# Fitting a helical minibinder to an adhesin protein E-like domain

How can a small helical protein cover a greasy patch while accommodating the charges beside it? That was the problem posed by the surface-adhesin protein E-like domain-containing protein from Pseudomonadota. Its strands and an adjoining loop offered aromatic and aliphatic side chains, which are favorable to bury, among charged and polar groups, which are costly to bury without a partner.

Target sequence: MHKIFYLSVFFFLFPSHVFSEWNVIAENEEAKIFVDPGSIRKVDKGVKSIWALKNFKKDNRKINSRQFKLEFDCENDEFRRMIRVSFSGHFSSGLPIKDYFKPEDWRSIDDDELFKALFQKTCKKIN

Starting binder, 65 residues: MTKREKIRARIKELNARIAAMDKISDAIKDKVPSFGKQEKKELDEFKAAYMGTLYEIDDLEKELL

Modelled complex:
Amino acid sequence: MHKIFYLSVFFFLFPSHVFSEWNVIAENEEAKIFVDPGSIRKVDKGVKSIWALKNFKKDNRKINSRQFKLEFDCENDEFRRMIRVSFSGHFSSGLPIKDYFKPEDWRSIDDDELFKALFQKTCKKIN
Amino acid sequence: MTKREKIRARIKELNARIAAMDKISDAIKDKVPSFGKQEKKELDEFKAAYMGTLYEIDDLEKELL
């Protein structure tokens, strides 16, 4: 029983440096894009996946937010959408509606201003 | 069963669960605007289960890479 006190992981437990915390990354007149940096995964050589939230600014839409599972090819400057889930409410509230079951083809990040900004954050090297 | 075979079986089960939840979502989507407080609470629980299932599939797929 004495060793239970010393089995405390207080000194050897560090909080994960990755938290599920959504940050604003990009914005235009229609929407803000938030990212879950804790969802970033390496899925292939030079390819990362991430979950992002597009939150529409105007009310009175049937769809007021969307979540995306995105893949970024950090070597070729391309992205593709793997999953889209639409929500009737803002900030992923309300009824989820999954719109796509098949990954899109790769596209240049230059084709989408908002996803280009997310790409730069996701693929950015530490200096 | 191997660890990889167990993971693949779980992903198949979770994908079937998503498909069933998609049918529920389609059946009720036109009624959501008329939902009261209790139905909205149940909708929040449904959304949490739906998104949690998608996240688990994603995590499991990464284990196979």
């Amino acid at each position: 029983m004495h060793k239970i006190f010393y089995l405390s992981v207080f000194f050897f437990l560090f909080p994960s440096h990755v938290f599920s915390e959504w940050n604003v990354i990009a914005e235009n007149e229609e929407a803000k894009i938030f990212v879950d940096p804790g969802s970033i995964r390496k899925v292939d050589k030079g390819v990362k996946s991430i979950w992002a939230l597009k939150n529409f600014k105007k009310d009175n839409r049937k769809i007021n937010s969307r979540q995306f599972k995105l893949e970024f090819d950090c070597e070729n400057d391309e992205f593709r959408r793997m999953i889209r889930v639409s929500f009737s409410g803002h900030f992923s509230s309300g009824l989820p509606i999954k719109d796509y079951f098949k990954p899109e083809d790769w596209r240049s990040i230059d084709d989408d201003e908002l996803f280009k900004a997310l790409f730069q954050k996701t693929c950015k090297k530490i200096n | 069963m191997t660890k990889r075979e167990k993971i693949r079986a779980r992903i198949k089960e979770l994908n079937a669960r998503i498909a069933a939840m998609d049918k529920i979502s389609d059946a009720i989507k036109d009624k959501v605007p008329s939902f009261g407080k209790q139905e909205k609470k149940e909708l929040d629980e449904f959304k949490a289960a739906y998104m949690g299932t998608l996240y688990e599939i994603d995590d499991l797929e990464k284990e196979l890479l």

Every structure and outcome here came from prediction, and no binding was measured. Each candidate carried a mutation in the binder and was compared with the template, the best design up to that point.

## Y50Q

Binder Y50, on the second helix, lay against target V85, P96 and K98. With glutamine there, the candidate was a poorer predicted binder and could not be placed reliably on the target. A flexible amide was probably a weak substitute for a broad ring on this largely nonpolar surface.

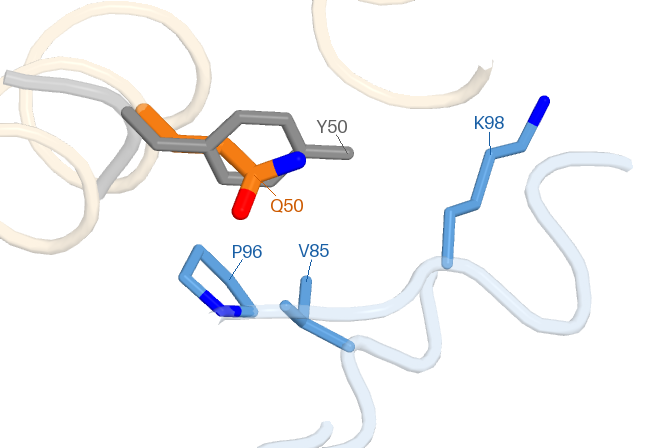
Y50Q near target V85, P96 and K98, with the old side chain gray, the new one orange and target residues blue. Each close-up shows one of several predicted models, with close polar atoms joined by dashes; the text goes by what most predictions agree on, which may be fewer bonds.

## L54S

One turn along, binder L54 only grazed target V85 and K98. The calculation disfavored serine, and the binding mode became uncertain. Such light contacts did not explain the loss, although serine's low helix propensity may have contributed.

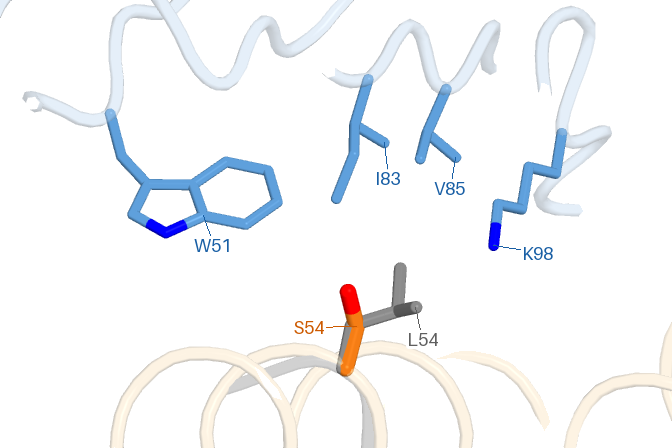
L54S laid onto the template's pose, near target W51, I83, V85 and K98.

## M51F

Binder M51 nestled among target W51, Q67, V85 and F87. Phenylalanine made a poorer predicted binder, with no dependable placement. Methionine can bend to fit an irregular surface in ways a rigid ring perhaps could not.

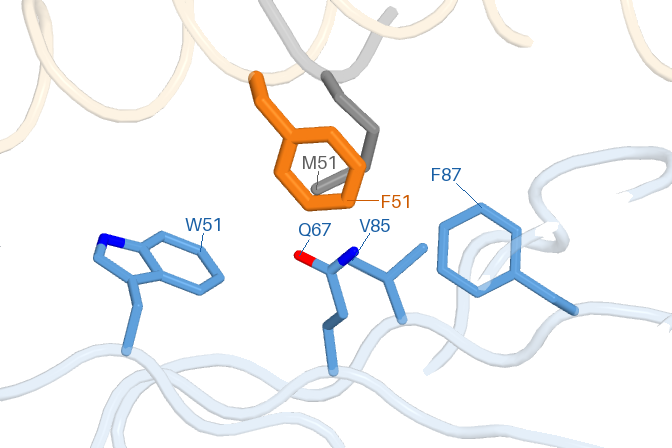
M51F among target W51, Q67, V85 and F87.

## L65A

The binder's last residue, L65, rested on target V43. Trimming it to alanine was disfavored by the calculation, which found no convincing arrangement of the complex. The leucine may have held down this end of the binder through a contact beyond a methyl group's reach.

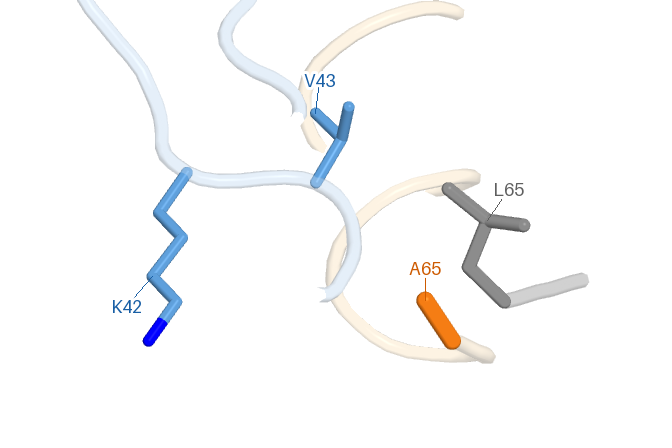
L65A beside target K42 and V43.

## Y50L

This candidate put leucine in place of binder Y50, the ring covering target V85, P96 and K98. It was a poorer predicted binder, and its position was unresolved. Together with Y50Q, this suggested that tyrosine's size and flat shape mattered beyond simple hydrophobicity.

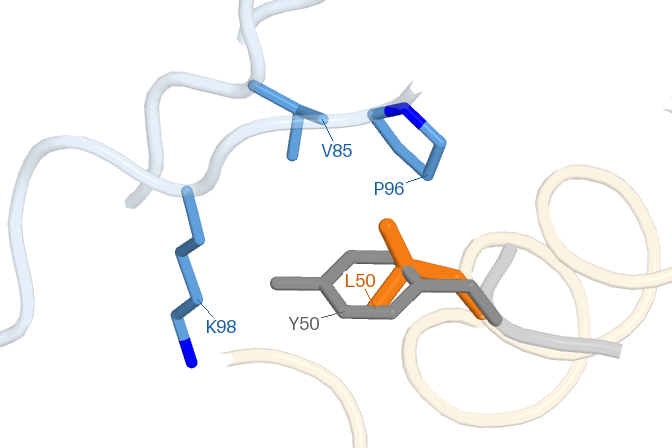
Y50L laid onto the template's pose, near target V85, P96 and K98.

## K62W

Binder K62, late in the second helix, lay against target R41 and V43, with its positive charge near target K69. Tryptophan produced a far better predicted binder, which became the template.

W62 packed against target R41 and hydrogen-bonded to the backbone of target K42. The gain plausibly combined relief of charge repulsion with the indole's ability to lie along an arginine and donate a hydrogen bond.

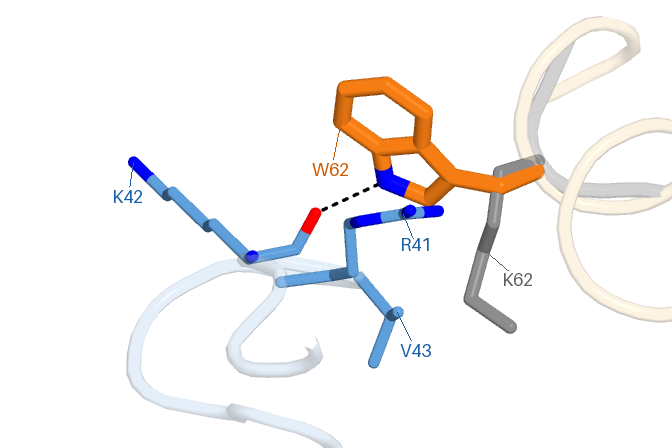
K62W near target R41, K42 and V43, with the old binder laid onto the new pose.

## M21L

Binder M21, on the first helix, had no consistent contact with the target. The calculation was essentially indifferent to leucine, so the template kept methionine. L21 also made no lasting contact, as fitted a conservative swap outside the main interface. A salt bridge appeared between binder D58 and target R41 without evident benefit.

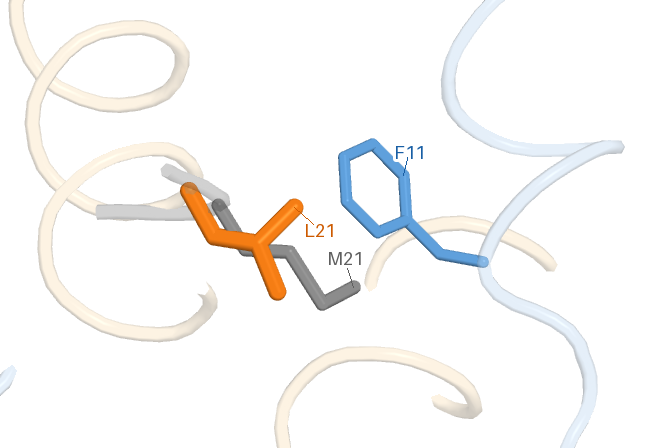
M21L shown with target F11.

## Y55R

In the template, binder Y55 touched target F19 and W51 and hydrogen-bonded to target Q67. The calculation favored arginine, and Y55R was carried forward alongside K62W.

R55 still lay against target W51 and now formed a salt bridge with target D36. That pairing apparently outweighed the loss of tyrosine's other interactions, and of the contacts of binder M51 with target Q67 and binder L54 with target W51.

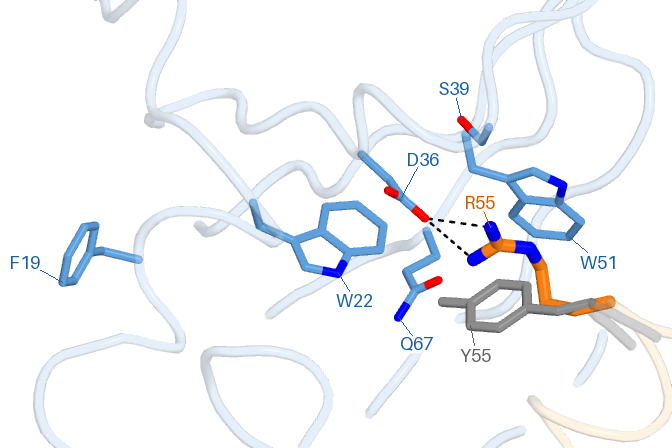
Y55R among target F19, W22, D36, S39, W51 and Q67.

## L54Y

Binder L54 now just brushed target V85. Enlarging it to tyrosine gave a poorer predicted binder. Yet Y54 reached target W51 and I83 and hydrogen-bonded to target K98, while binder E61 gained a salt bridge with target K69. These contacts left the result unexplained, a reminder that added interactions need not improve a design.

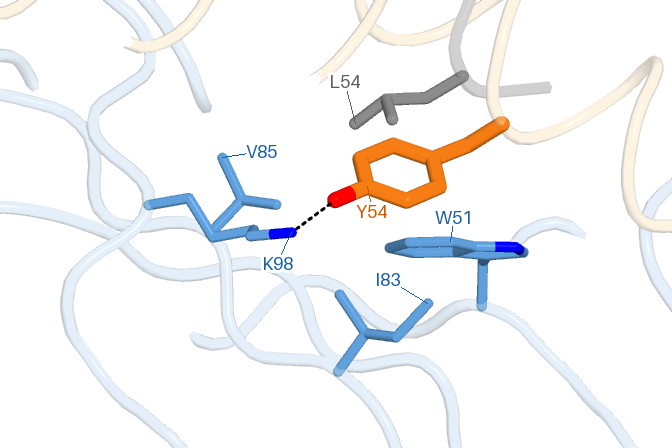
L54Y near target W51, I83, V85 and K98.

## R55K

Binder R55 paired with target D36 and leaned on target W51. Lysine, though equally charged, was disfavored by the calculation. K55 kept the tryptophan contact but lost the salt bridge, and the binder shifted on the target. Arginine's longer reach and flat guanidinium group probably let it engage both partners at once.

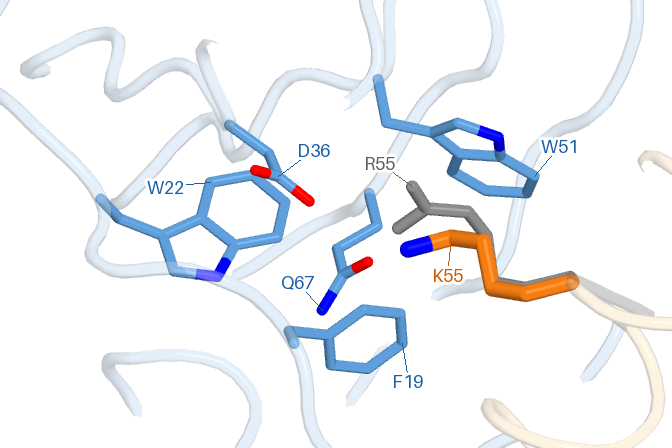
R55K near target F19, W22, D36, W51 and Q67, with the old binder laid onto the new pose.

## K47F

Binder K47, on the second helix, ran along target F87 and P96 and hydrogen-bonded to the backbone of target S92. The phenylalanine candidate was a far poorer predicted binder, lacking any trustworthy pose. Although the neighbors were nonpolar, there may have been too little room for a ring.

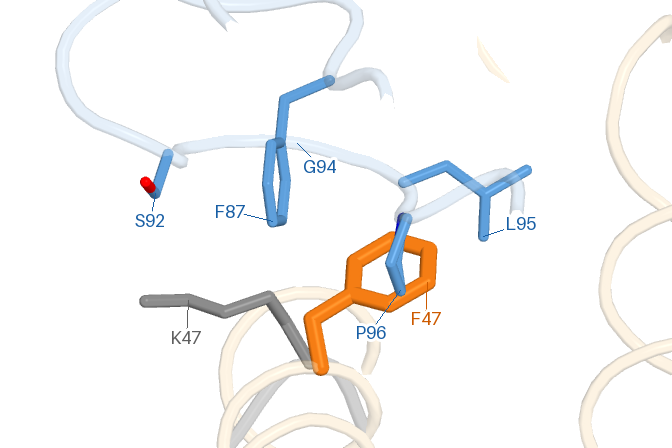
K47F laid onto the template's pose, near target F87, S92, G94, L95 and P96.

## L43Y

Binder L43, a turn earlier, sat against G94 and L95 in the target's loop. The calculation strongly disfavored tyrosine and did not settle on a reliable complex. Glycine allows close approach to the backbone, and a larger, stiffer side chain may have spoiled that fit.

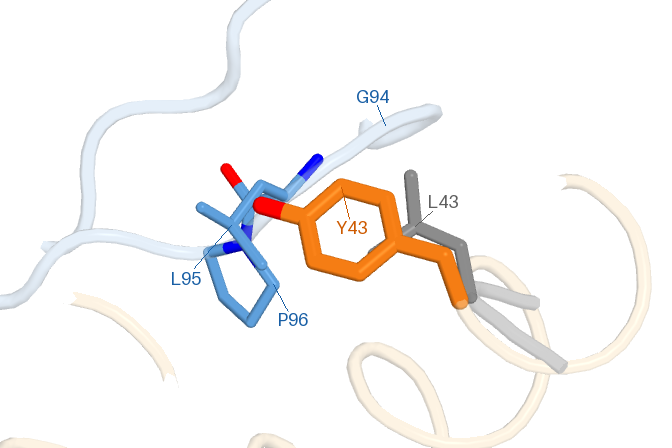
L43Y laid onto the template's pose, near target G94, L95 and P96.

## M51L

In this template, binder M51 touched target V85 and F87. Leucine, despite its similar size, yielded a far poorer predicted binder. L51 retained only the contact with target F87. As with M51F, the likely explanation was shape, with methionine's slender, unbranched chain reaching where the alternatives could not.

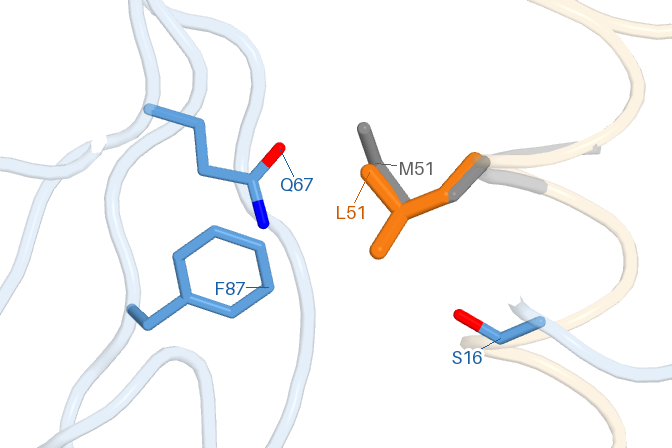
M51L near target S16, Q67 and F87, with the old binder laid onto the new pose.

## K47A

This mutation shortened binder K47, which contacted target F87 and P96 and the backbone of target S92, to alanine. The result was a better predicted binder and the new template.

A47 gave up the hydrogen bond but still touched both nonpolar residues. Elsewhere, binder D44 gained a hydrogen bond to the backbone of target G94, binder M51 regained target Q67, and binder D58 met target W51, while binder F46 lost target L95. A small side chain probably let the helix seat more comfortably, which would also account for K47F.

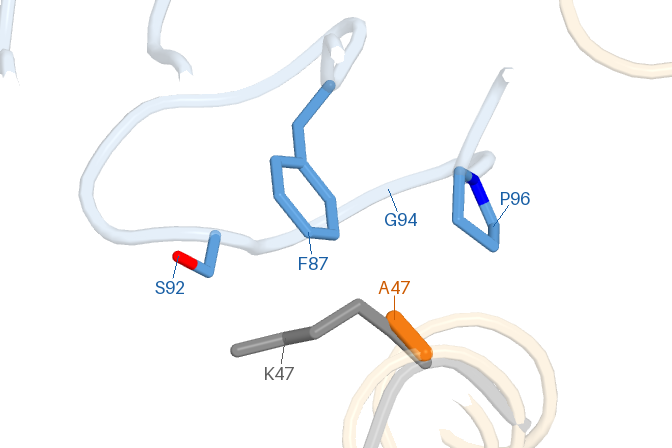
K47A near target F87, S92, G94 and P96, with the old binder laid onto the new pose.

## L43Y

Tyrosine was tried at position 43 with A47 in place, where binder L43 touched target F5, G94 and L95. The calculation disfavored it, though less severely than before. Y43 kept the loop contacts but lost target F5, while binder F46 recovered target L95. Leucine seemed the better fit on both templates.

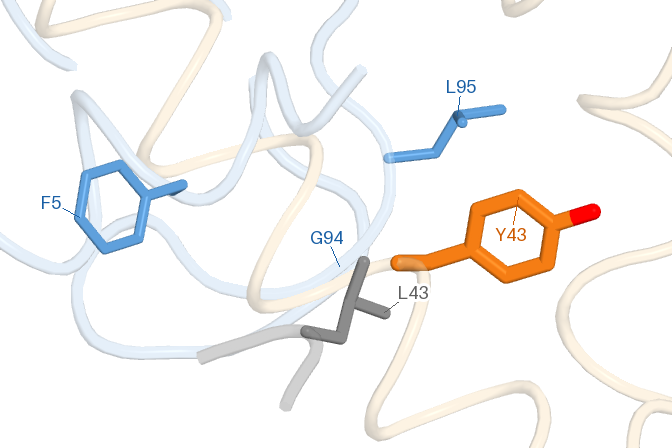
L43Y beside target F5, G94 and L95.

## S25F

Binder S25, on the first helix, touched target L95 and hydrogen-bonded to the backbone of target P96. Phenylalanine left the candidate a poorer predicted binder.

F25 packed against both residues but could not make the hydrogen bond. Binder I28 and V32 also lost target L95, and binder F46 lost target P96, suggesting that the ring pushed its neighbors away from the target.

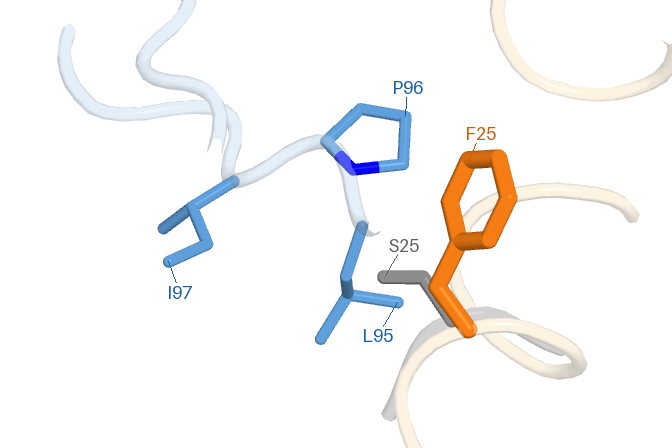
S25F near target L95, P96 and I97.

## The final design: K47A/Y55R/K62W

The best design carried K47A/Y55R/K62W. It was a far better predicted binder than the starting sequence, and its interface was modelled with confidence.

Final binder: MTKREKIRARIKELNARIAAMDKISDAIKDKVPSFGKQEKKELDEFAAAYMGTLREIDDLEWELL

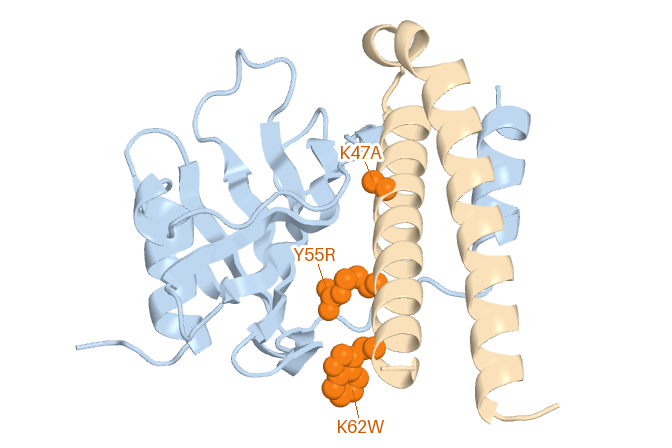
The whole final complex, with the target pale blue, the binder pale orange and the side chains that differ from the start as orange spheres.

## What the predictions favored

Over target V85, F87 and P96, the predictions favored an aromatic ring at binder position 50, flexible methionine at 51 and small alanine at 47. Around target G94, L95 and P96, they favored leucine at binder position 43 and hydrogen-bonding serine at 25. Binder I28 and V32 also covered target L95, but were never varied.

On the charged side, the preferred binder residues were arginine at 55, spanning target D36 and W51, and tryptophan at 62, against target R41 and the K42 backbone. Binder D58 and D59, also untested, paired with target K69 and R41 respectively. Leucine was preferred at binder position 65, on target V43, and at 54, for less clear reasons.

The choices to avoid, by these predictions, were bulky rings at binder positions 25, 43, 47 and 54, smaller side chains at 50, 54 and 65, leucine or phenylalanine at 51, and lysine at 55 or 62.